The target is a SixA phosphatase family protein from Thermoproteaceae.

Target sequence: MAEVLHSGKARARQTAEIFSRRLGAPVRKVDGLAPNDDPRIWASRAEALAADVMLVGHLPHLSRLASLLLVGDPQREVVKFRYSGVARLERGEAGWRLAWYVTPDIAP

Starting nanobody binder, numbered sequentially along the chain: QVQLQESGGGLVQPGGSLRLSCAASGSIFRFGDMGWYRQPPGKQREWVATINSRYNIYYADSVKGRFAISRDNAKNTVYLQMNDLKPEDTAVYYCNAFDGYADSWGQGTQVTVSS

Structure prediction before any mutation:
């Protein structure tokens, strides 16, 4: 994990700092992760990423971003985010795939 | 981070056209993502268009069909062709570059659409 990127809002920053300690990755504020930001901003950026990053953001933005990447339609919910949920998306030659999704309440 | 310089703003009548340019200075010759944002008077800055290093293009709904974004990687320049301009397009237009980890912003160029 190269970096943990967050919206700059207090809850997202605090969550990013927790993940930063667990993953050994630096934390940084970036634009485009606010609750009402257009998901196409980070869809464009995600296509160009060279390394793994974690995005710490808000609903509805994260749900719309995942939907846009996975199925091309930000309004078609395909990942139901719950608080503290984490989704891993992977880009392959055929497009984006959901590799896994976890919440604290599913952990064994 | 790169330094970004916008140009091409000005005063134009409704229905007119302007072409904005954003030149990057420094050593970066490839950007993962470049785009345009605007801040209308008294409002928050809003996203307008992006083009990534794979040449995927996205537009905000309010400008789709009227604006065209392009990039010239050899010149480290992104362009925004703005056609059929309307008074609501009046704003300071900012260039943005995202290198995969950090945003860089220009200082902005004023576009005013008024009769």
């Amino acid at each position: 994990m190269a970096e943990v990127l967050h919206s700059g809002k207090a809850r997202a920053r605090q969550t990013a700092e927790i993940f930063s300690r667990r993953l050994g990755a630096p934390v940084r504020k970036v634009d485009g992760l606010a609750p009402n930001d257009d998901p196409r901003i980070w869809a464009s950026r995600a296509e160009a990423l060279a390394a793994d990053v974690m995005l710490v953001g808000h609903l509805p933005h994260l749900s719309r971003l995942a939907s846009l990447l996975l199925v091309g339609d930000p309004q078609r919910e395909v990942v139901k985010f719950r608080y503290s949920g984490v989704a891993r998306l992977e880009r392959g030659e055929a497009g984006w795939r959901l590799a896994w999704y976890v919440t604290p309440d599913i952990a064994p | 981070q790169v330094q970004l310089q916008e140009s091409g703003g000005g005063l134009v009548q409704p229905g007119g056209s302007l072409r904005l340019s954003c030149a990057a200075s420094g050593s970066i010759f490839r950007f993962g993502d470049m785009g345009w944002y605007r801040q209308p008077p008294g409002k928050q800055r809003e996203w307008v268009a992006t083009i990534n290093s794979r040449y995927n293009i996205y537009y905000a709904d309010s400008v789709k069909g009227r604006f065209a974004i392009s990039r010239d990687n050899a010149k480290n320049t992104v362009y925004l062709q703005m056609n059929d301009l309307k008074p609501e397009d009046t704003a300071v237009y900012y260039c943005n570059a995202f290198d995969g980890y950090a945003d860089s912003w220009g200082q902005g160029t004023q576009v005013t659409v008024s009769s």

All structures and effects described here are computed from a structural model and, though likely, have not been verified by measurement.

## Mutant 1

Two binder edits, glycine 32 to valine in CDR1 and alanine 102 to glutamate in CDR3, together give a mutant predicted to bind better. Gly32 only grazes target Ala48, whereas valine rests against target Arg45 and Leu49. Position 102 loses its slight contact with target Arg28. The added nonpolar packing is a plausible cause, although neither edit is tested alone. This mutant becomes the template.

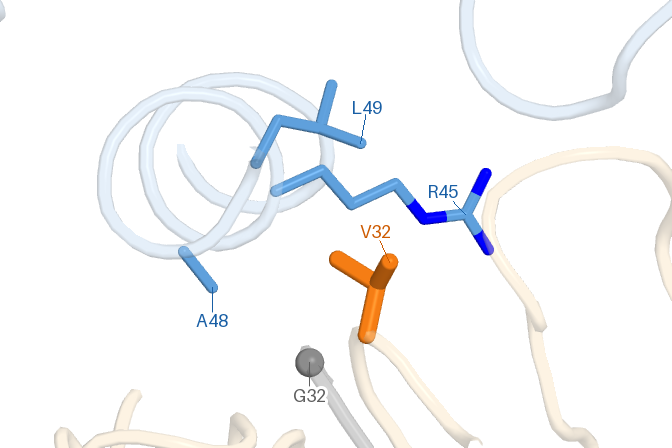
Glycine 32 to valine beside target Arg45, Ala48 and Leu49, with the old side chain gray, the new one orange and target residues blue. Each close-up shows one of several predicted models, with close polar atoms joined by dashes; the text counts only contacts that most of the models share.

## Mutant 2

Changing glycine 100 to proline in CDR3 leaves predicted binding about the same. Proline lies against target Leu49, which glycine scarcely reaches, and its backbone hydrogen-bonds to target Arg28. However, binder Asp103 loses its salt bridge to target Arg45, and binder Tyr101 its packing with target Arg28. Gains and losses may cancel, and the template is unchanged.

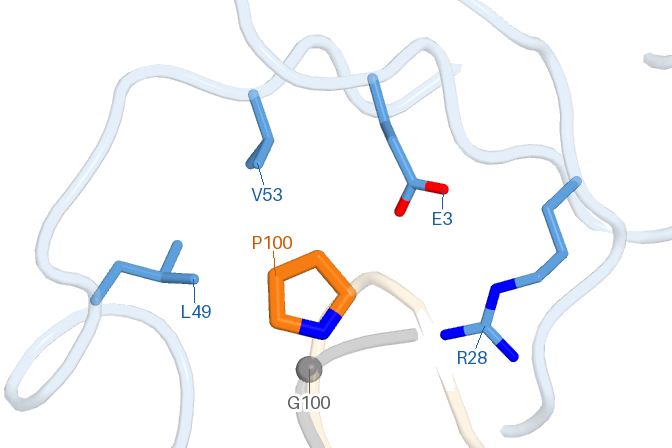
Glycine 100 to proline, with target Glu3, Arg28, Leu49 and Val53.

## Mutant 3

Asparagine 56 to tyrosine, in CDR2, makes no appreciable difference to predicted binding. The larger ring settles against target Glu47, which asparagine only brushes, and binder Arg54 gains a salt bridge to the same glutamate. These additional contacts apparently contribute little, so the template keeps Asn56.

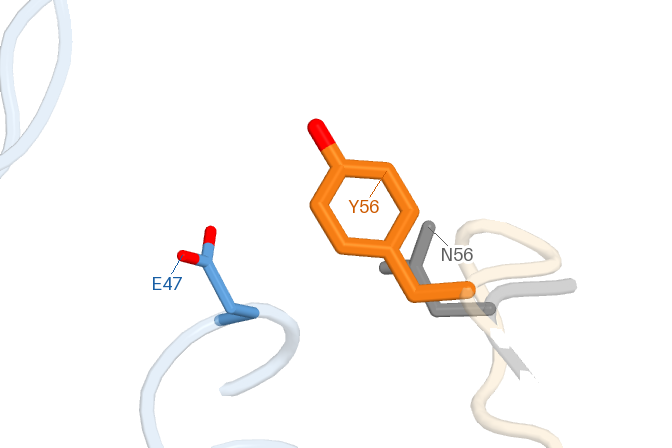
Asparagine 56 to tyrosine, with target Glu47.

## Mutant 4

With aspartate 33 to alanine in CDR1, the nanobody is predicted to bind better. Asp33 lies against target Arg45 and forms a salt bridge with it, while alanine makes only slight contact with target Ser44 and Arg45. Binder Trp105 regains packing against target Asp31. One possible explanation is that the salt bridge does not repay the cost of stripping water from a carboxylate. Ala33 joins the template.

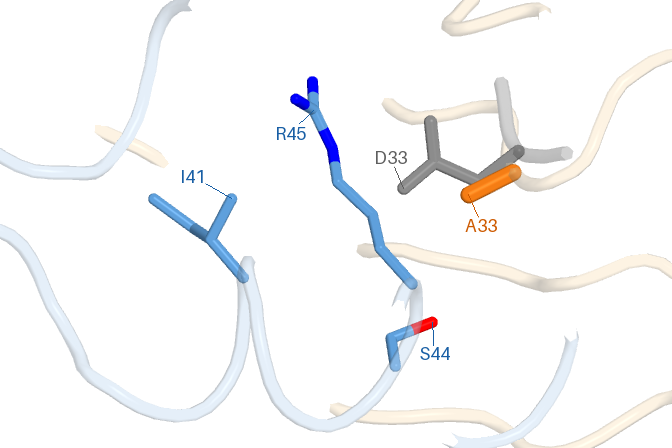
Aspartate 33 to alanine, with target Ile41, Ser44 and Arg45.

## Mutant 5

The mutant combining threonine 50 to histidine in CDR2 with asparagine 96 to tryptophan in CDR3 is predicted to bind far worse. In the template, Thr50 sits against target Ser44 and Asn96 hydrogen-bonds to target Arg45. The mutant cannot be placed reliably on the target, so its contacts are unknown. Bulky rings may crowd this helix, but either edit could be responsible. Both are discarded.

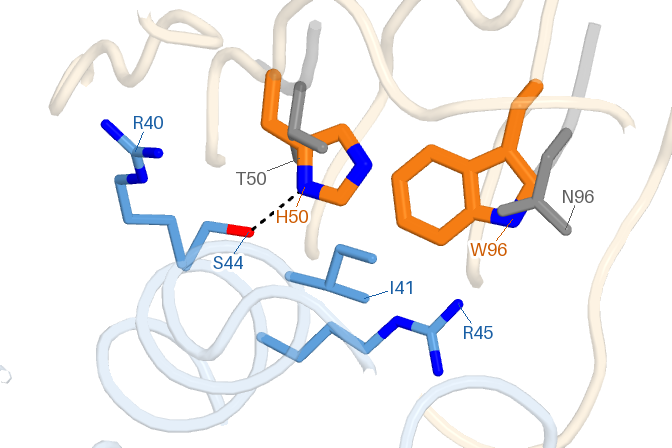
Threonine 50 to histidine and asparagine 96 to tryptophan, with target Arg40, Ile41, Ser44 and Arg45.

## Mutant 6

Aspartate 103 to glutamate, in CDR3, is predicted to bind worse. Glutamate preserves the salt bridge to target Arg45 and the hydrogen bond to the backbone of target Asp31, and also reaches target Val30. Meanwhile, binder Phe98 loses contact with that valine, binder Tyr37 leaves target Ile41, and binder Trp105 loses its hydrogen bond to target Asp31. The extra methylene seems to unsettle neighboring contacts, and Asp103 stays.

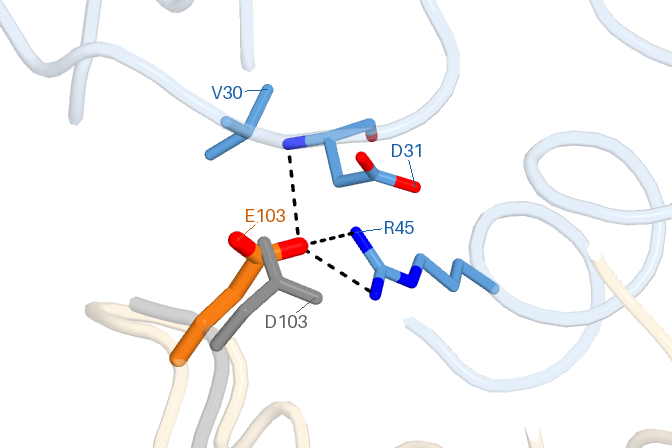
Aspartate 103 to glutamate, with target Val30, Asp31 and Arg45.

## Mutant 7

For alanine 33 to serine, the prediction is worse binding. Both side chains only skim target Ser44 and Arg45, so the contacts do not explain the difference. Since alanine also outperforms aspartate, this CDR1 site may disfavor polar groups that must give up water. The template retains alanine.

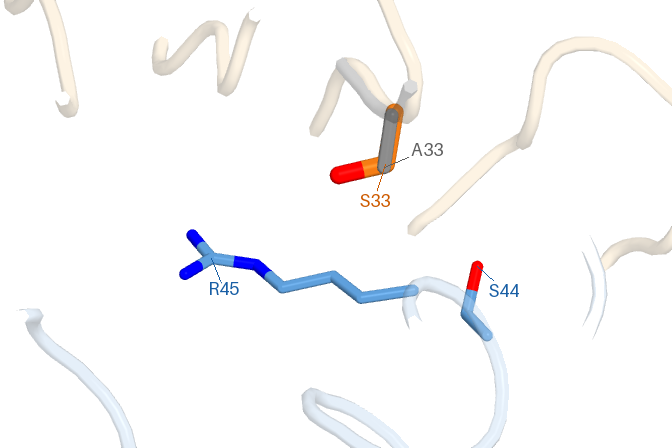
Alanine 33 to serine, with target Ser44 and Arg45.

## Mutant 8

Tyrosine 58 to methionine in CDR2, paired with phenylalanine 98 to tryptophan in CDR3, is predicted to bind worse. Methionine keeps tyrosine's contact with target Arg40 but exchanges target Ser44 for Ala43. Tryptophan keeps phenylalanine's contacts with target Trp42 and Arg45 but exchanges target Val30 for Leu49. Binder Tyr101 and Trp105 also lose packing. The altered shapes may fit less well, though their effects cannot be separated, and neither is kept.

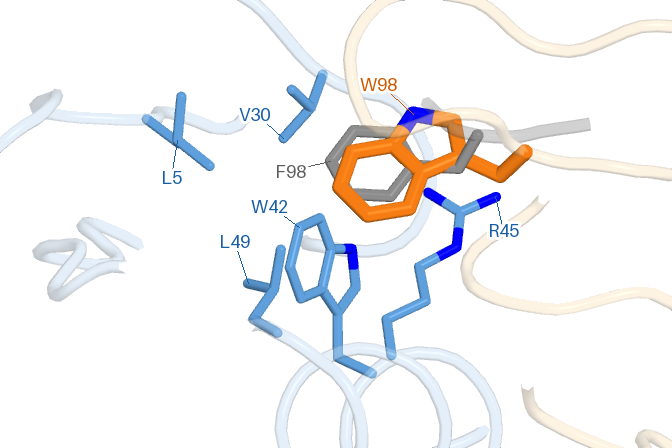
Phenylalanine 98 to tryptophan, with target Leu5, Val30, Trp42, Arg45 and Leu49.

## Mutant 9

The nanobody is predicted to bind worse after the CDR3 edit asparagine 96 to histidine. Histidine still hydrogen-bonds to target Arg45, but binder Trp105 no longer rests against target Asp31. The hydrogen bond alone thus appears insufficient, and a compact amide may fit better than a ring, consistent with mutant 5. Asn96 remains.

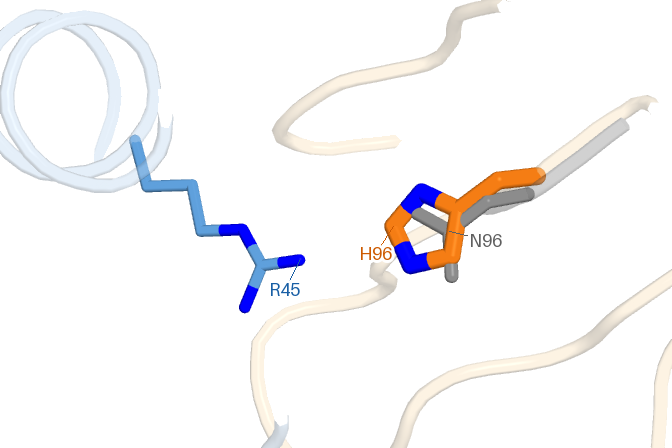
Asparagine 96 to histidine, with target Arg45.

## Mutant 10

Valine 32 to leucine, in CDR1, gives worse predicted binding. Valine nestles against target Arg45, Ala48 and Leu49, whereas leucine holds no stable contact. Binder Trp105 also loses its hydrogen bond to target Asp31. Both side chains are hydrophobic, so the site probably selects for valine's shorter, beta-branched shape, which the template keeps.

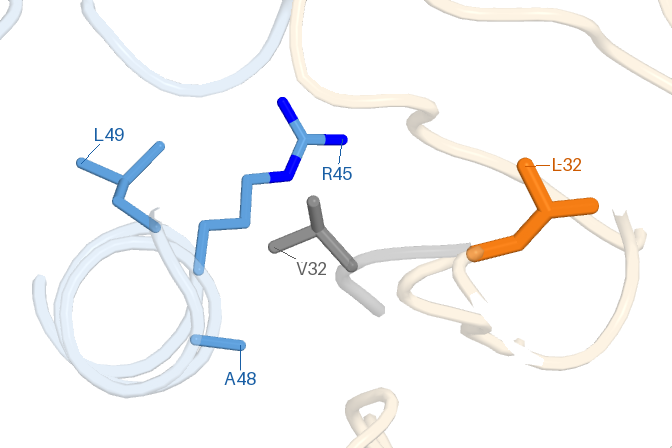
Valine 32 to leucine, with target Arg45, Ala48 and Leu49.

## Mutant 11

Predicted binding is essentially unchanged by phenylalanine 98 to leucine in CDR3. Leucine stays against target Arg45 but gives up the ring's contacts with target Val30 and Trp42. Binder Tyr101 shifts from target Arg28 toward target Ala2, Leu5 and Leu49, which may compensate. An aromatic ring seems dispensable at 98, but the template is left as it is.

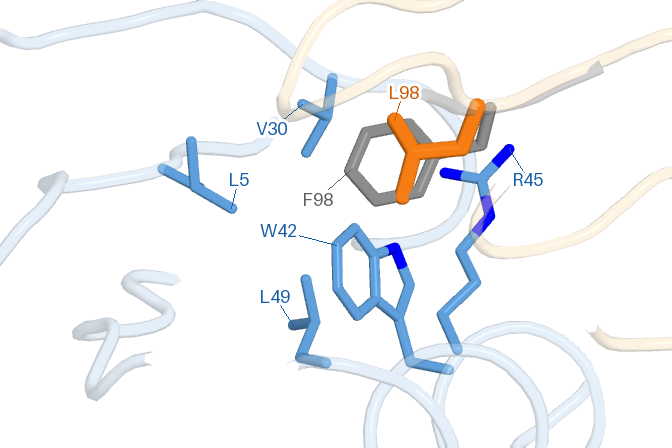
Phenylalanine 98 to leucine, with target Leu5, Val30, Trp42, Arg45 and Leu49.

## Mutant 12

Combining valine 32 to leucine with asparagine 56 to arginine yields a mutant predicted to bind worse. Leucine again forfeits valine's packing against the target helix. Arginine could in principle pair with target Glu47, but only grazes it and target Ser44. Mutant 10 suggests that leucine is enough to explain the decline, leaving arginine's effect uncertain. Neither edit is carried forward.

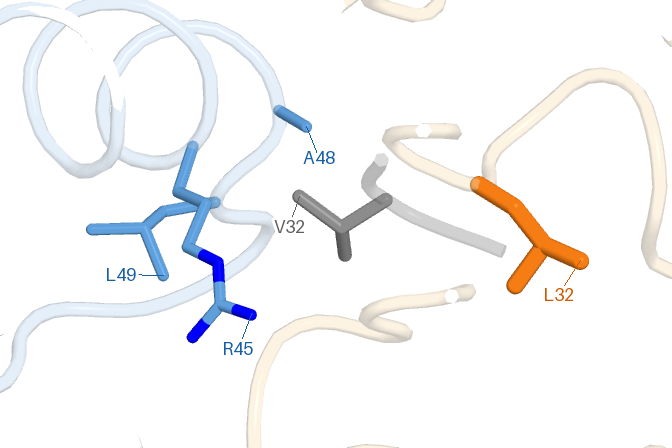
Valine 32 to leucine, drawn with target Arg45, Ala48 and Leu49.

## Mutant 13

Aspartate 99 to lysine, a charge reversal in CDR3, is predicted to bind better. Neither side chain contacts the target consistently. Nearby, however, binder Tyr101 gains packing against target Leu5 and Val53, and binder Glu102 against target Arg28. The effect is probably indirect, perhaps through the shape or overall charge of this otherwise acidic loop. This mutant is the new template.

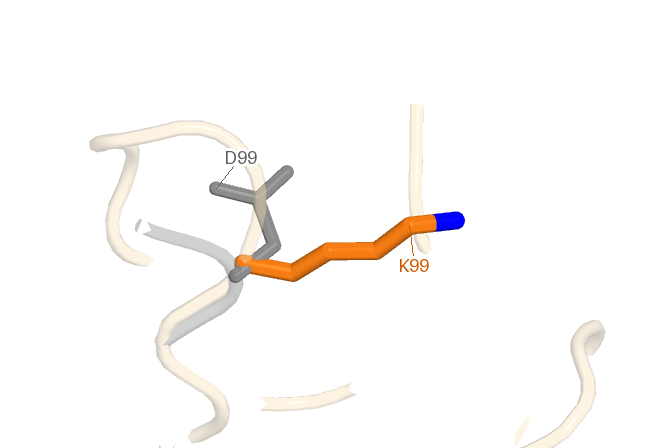
Aspartate 99 to lysine, with no target residue near enough to be drawn.

## Mutant 14

Together, asparagine 56 to tyrosine and glycine 100 to proline are predicted to bind far worse. Tyrosine again meets target Glu47, while proline, like glycine, makes only marginal contact. Binder Val32 loses its packing against target Arg45, Ala48 and Leu49, and new backbone hydrogen bonds from CDR3 evidently do not compensate. Each edit was neutral on an earlier template, so the combination or the changed background may be responsible. The template stands.

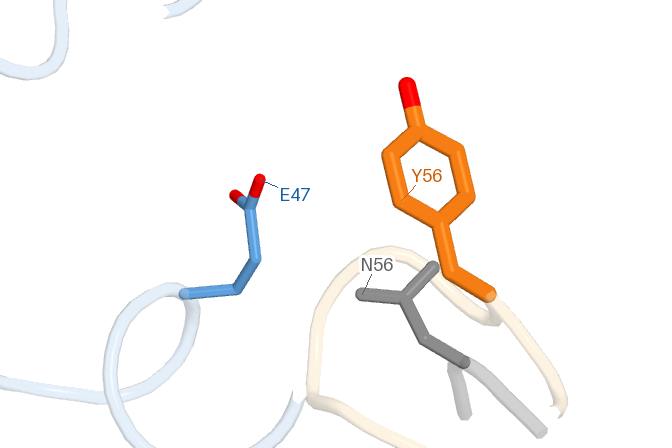
Asparagine 56 to tyrosine, drawn with target Glu47.

## Mutant 15

Worse binding is predicted when asparagine 56 to tyrosine accompanies aspartate 103 to glutamate. Tyrosine adds its contact with target Glu47, and glutamate maintains aspartate's bonds to target Asp31 and Arg45. Yet binder Asn96 loses its hydrogen bond to target Arg45, and binder Trp105 releases target Asp31. Glutamate is the likelier cause, given its effect in mutant 6. Both edits are dropped.

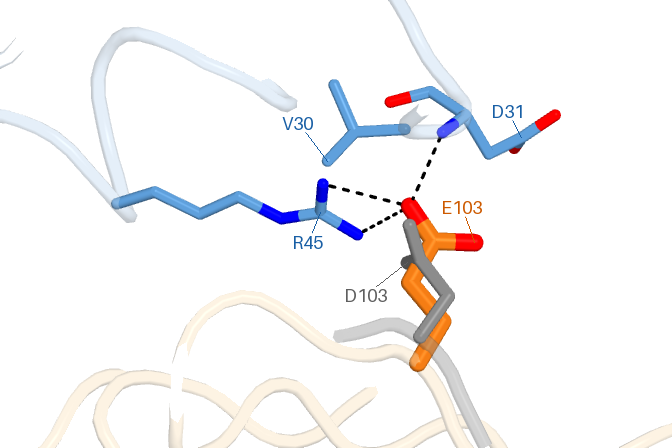
Aspartate 103 to glutamate, drawn with target Val30, Asp31 and Arg45.

## Mutant 16

Glycine 100 to proline, made alone on the current template, is predicted to bind far worse. Glycine only brushes target Arg28, whereas proline lies against target Leu49, and binder Val32 again loses its hold on the helix. Proline therefore seems sufficient to explain mutant 14. It was tolerated before Ala33 and Lys99 were introduced, suggesting that the cost of its rigid backbone depends on the surrounding sequence. Gly100 is retained.

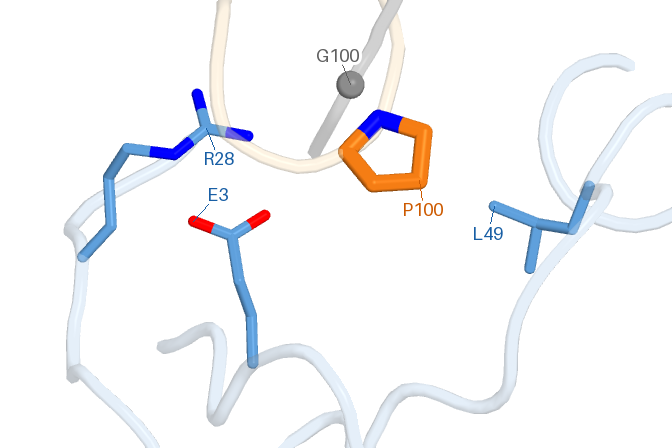
Glycine 100 to proline, with the old binder superposed on the new pose and target Glu3, Arg28 and Leu49 drawn.

## Mutant 17

With tyrosine 58 to methionine and aspartate 103 to tyrosine, the nanobody is predicted to bind far worse. No reliable placement on the target emerges. Tyr58 normally lies against target Arg40 and Ser44, and a neutral, bulky ring at 103 cannot reproduce aspartate's salt bridge to target Arg45. That loss is a plausible cause, but methionine may also contribute. Neither edit is adopted.

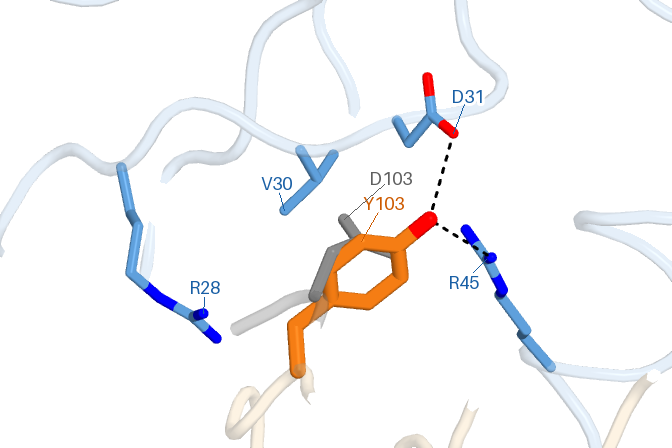
Aspartate 103 to tyrosine, with target Arg28, Val30, Asp31 and Arg45.

## Final design and target preferences

The best design is mutant 13, which is predicted to bind far better than the starting nanobody and has a confidently modelled interface. It carries glycine 32 to valine, aspartate 33 to alanine, aspartate 99 to lysine and alanine 102 to glutamate.

Final sequence: QVQLQESGGGLVQPGGSLRLSCAASGSIFRFVAMGWYRQPPGKQREWVATINSRYNIYYADSVKGRFAISRDNAKNTVYLQMNDLKPEDTAVYYCNAFKGYEDSWGQGTQVTVSS

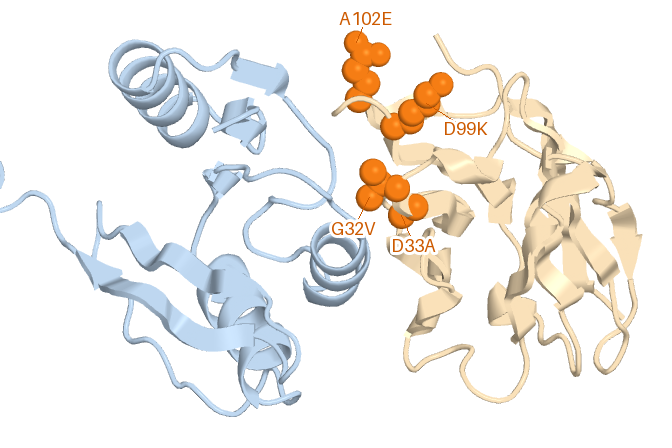
The final complex, with the target pale blue, the binder pale orange and side chains that differ from the start shown as orange spheres.

The predictions favor a binder fitted closely around the target helix spanning Arg40 to Ala48. Target Arg45 is central, engaging a short carboxylate at binder position 103, a compact amide at 96 and a hydrophobic side chain at 98, either phenylalanine or leucine. Beside it, the binder does best with beta-branched valine at 32 and small, nonpolar alanine at 33.

In the model, binder Tyr37, Trp47 and Tyr58 cover the start of the helix around target Arg40 and Ile41, while binder Asp61 pairs with that arginine and binder Trp105 holds target Asp31. Binder Tyr101 covers target Leu5 and Val53, and binder Glu102 pairs with target Arg28. None of these is edited alone, so their individual importance is inferred from contacts. Lysine is favored over aspartate at binder position 99 despite making no steady contact.

The predictions argue against larger side chains at binder positions 32, 96 and 103, against serine or aspartate at 33, and against proline at 100 in the final background. Extra contact with target Glu47 from binder position 56 brings no predicted benefit.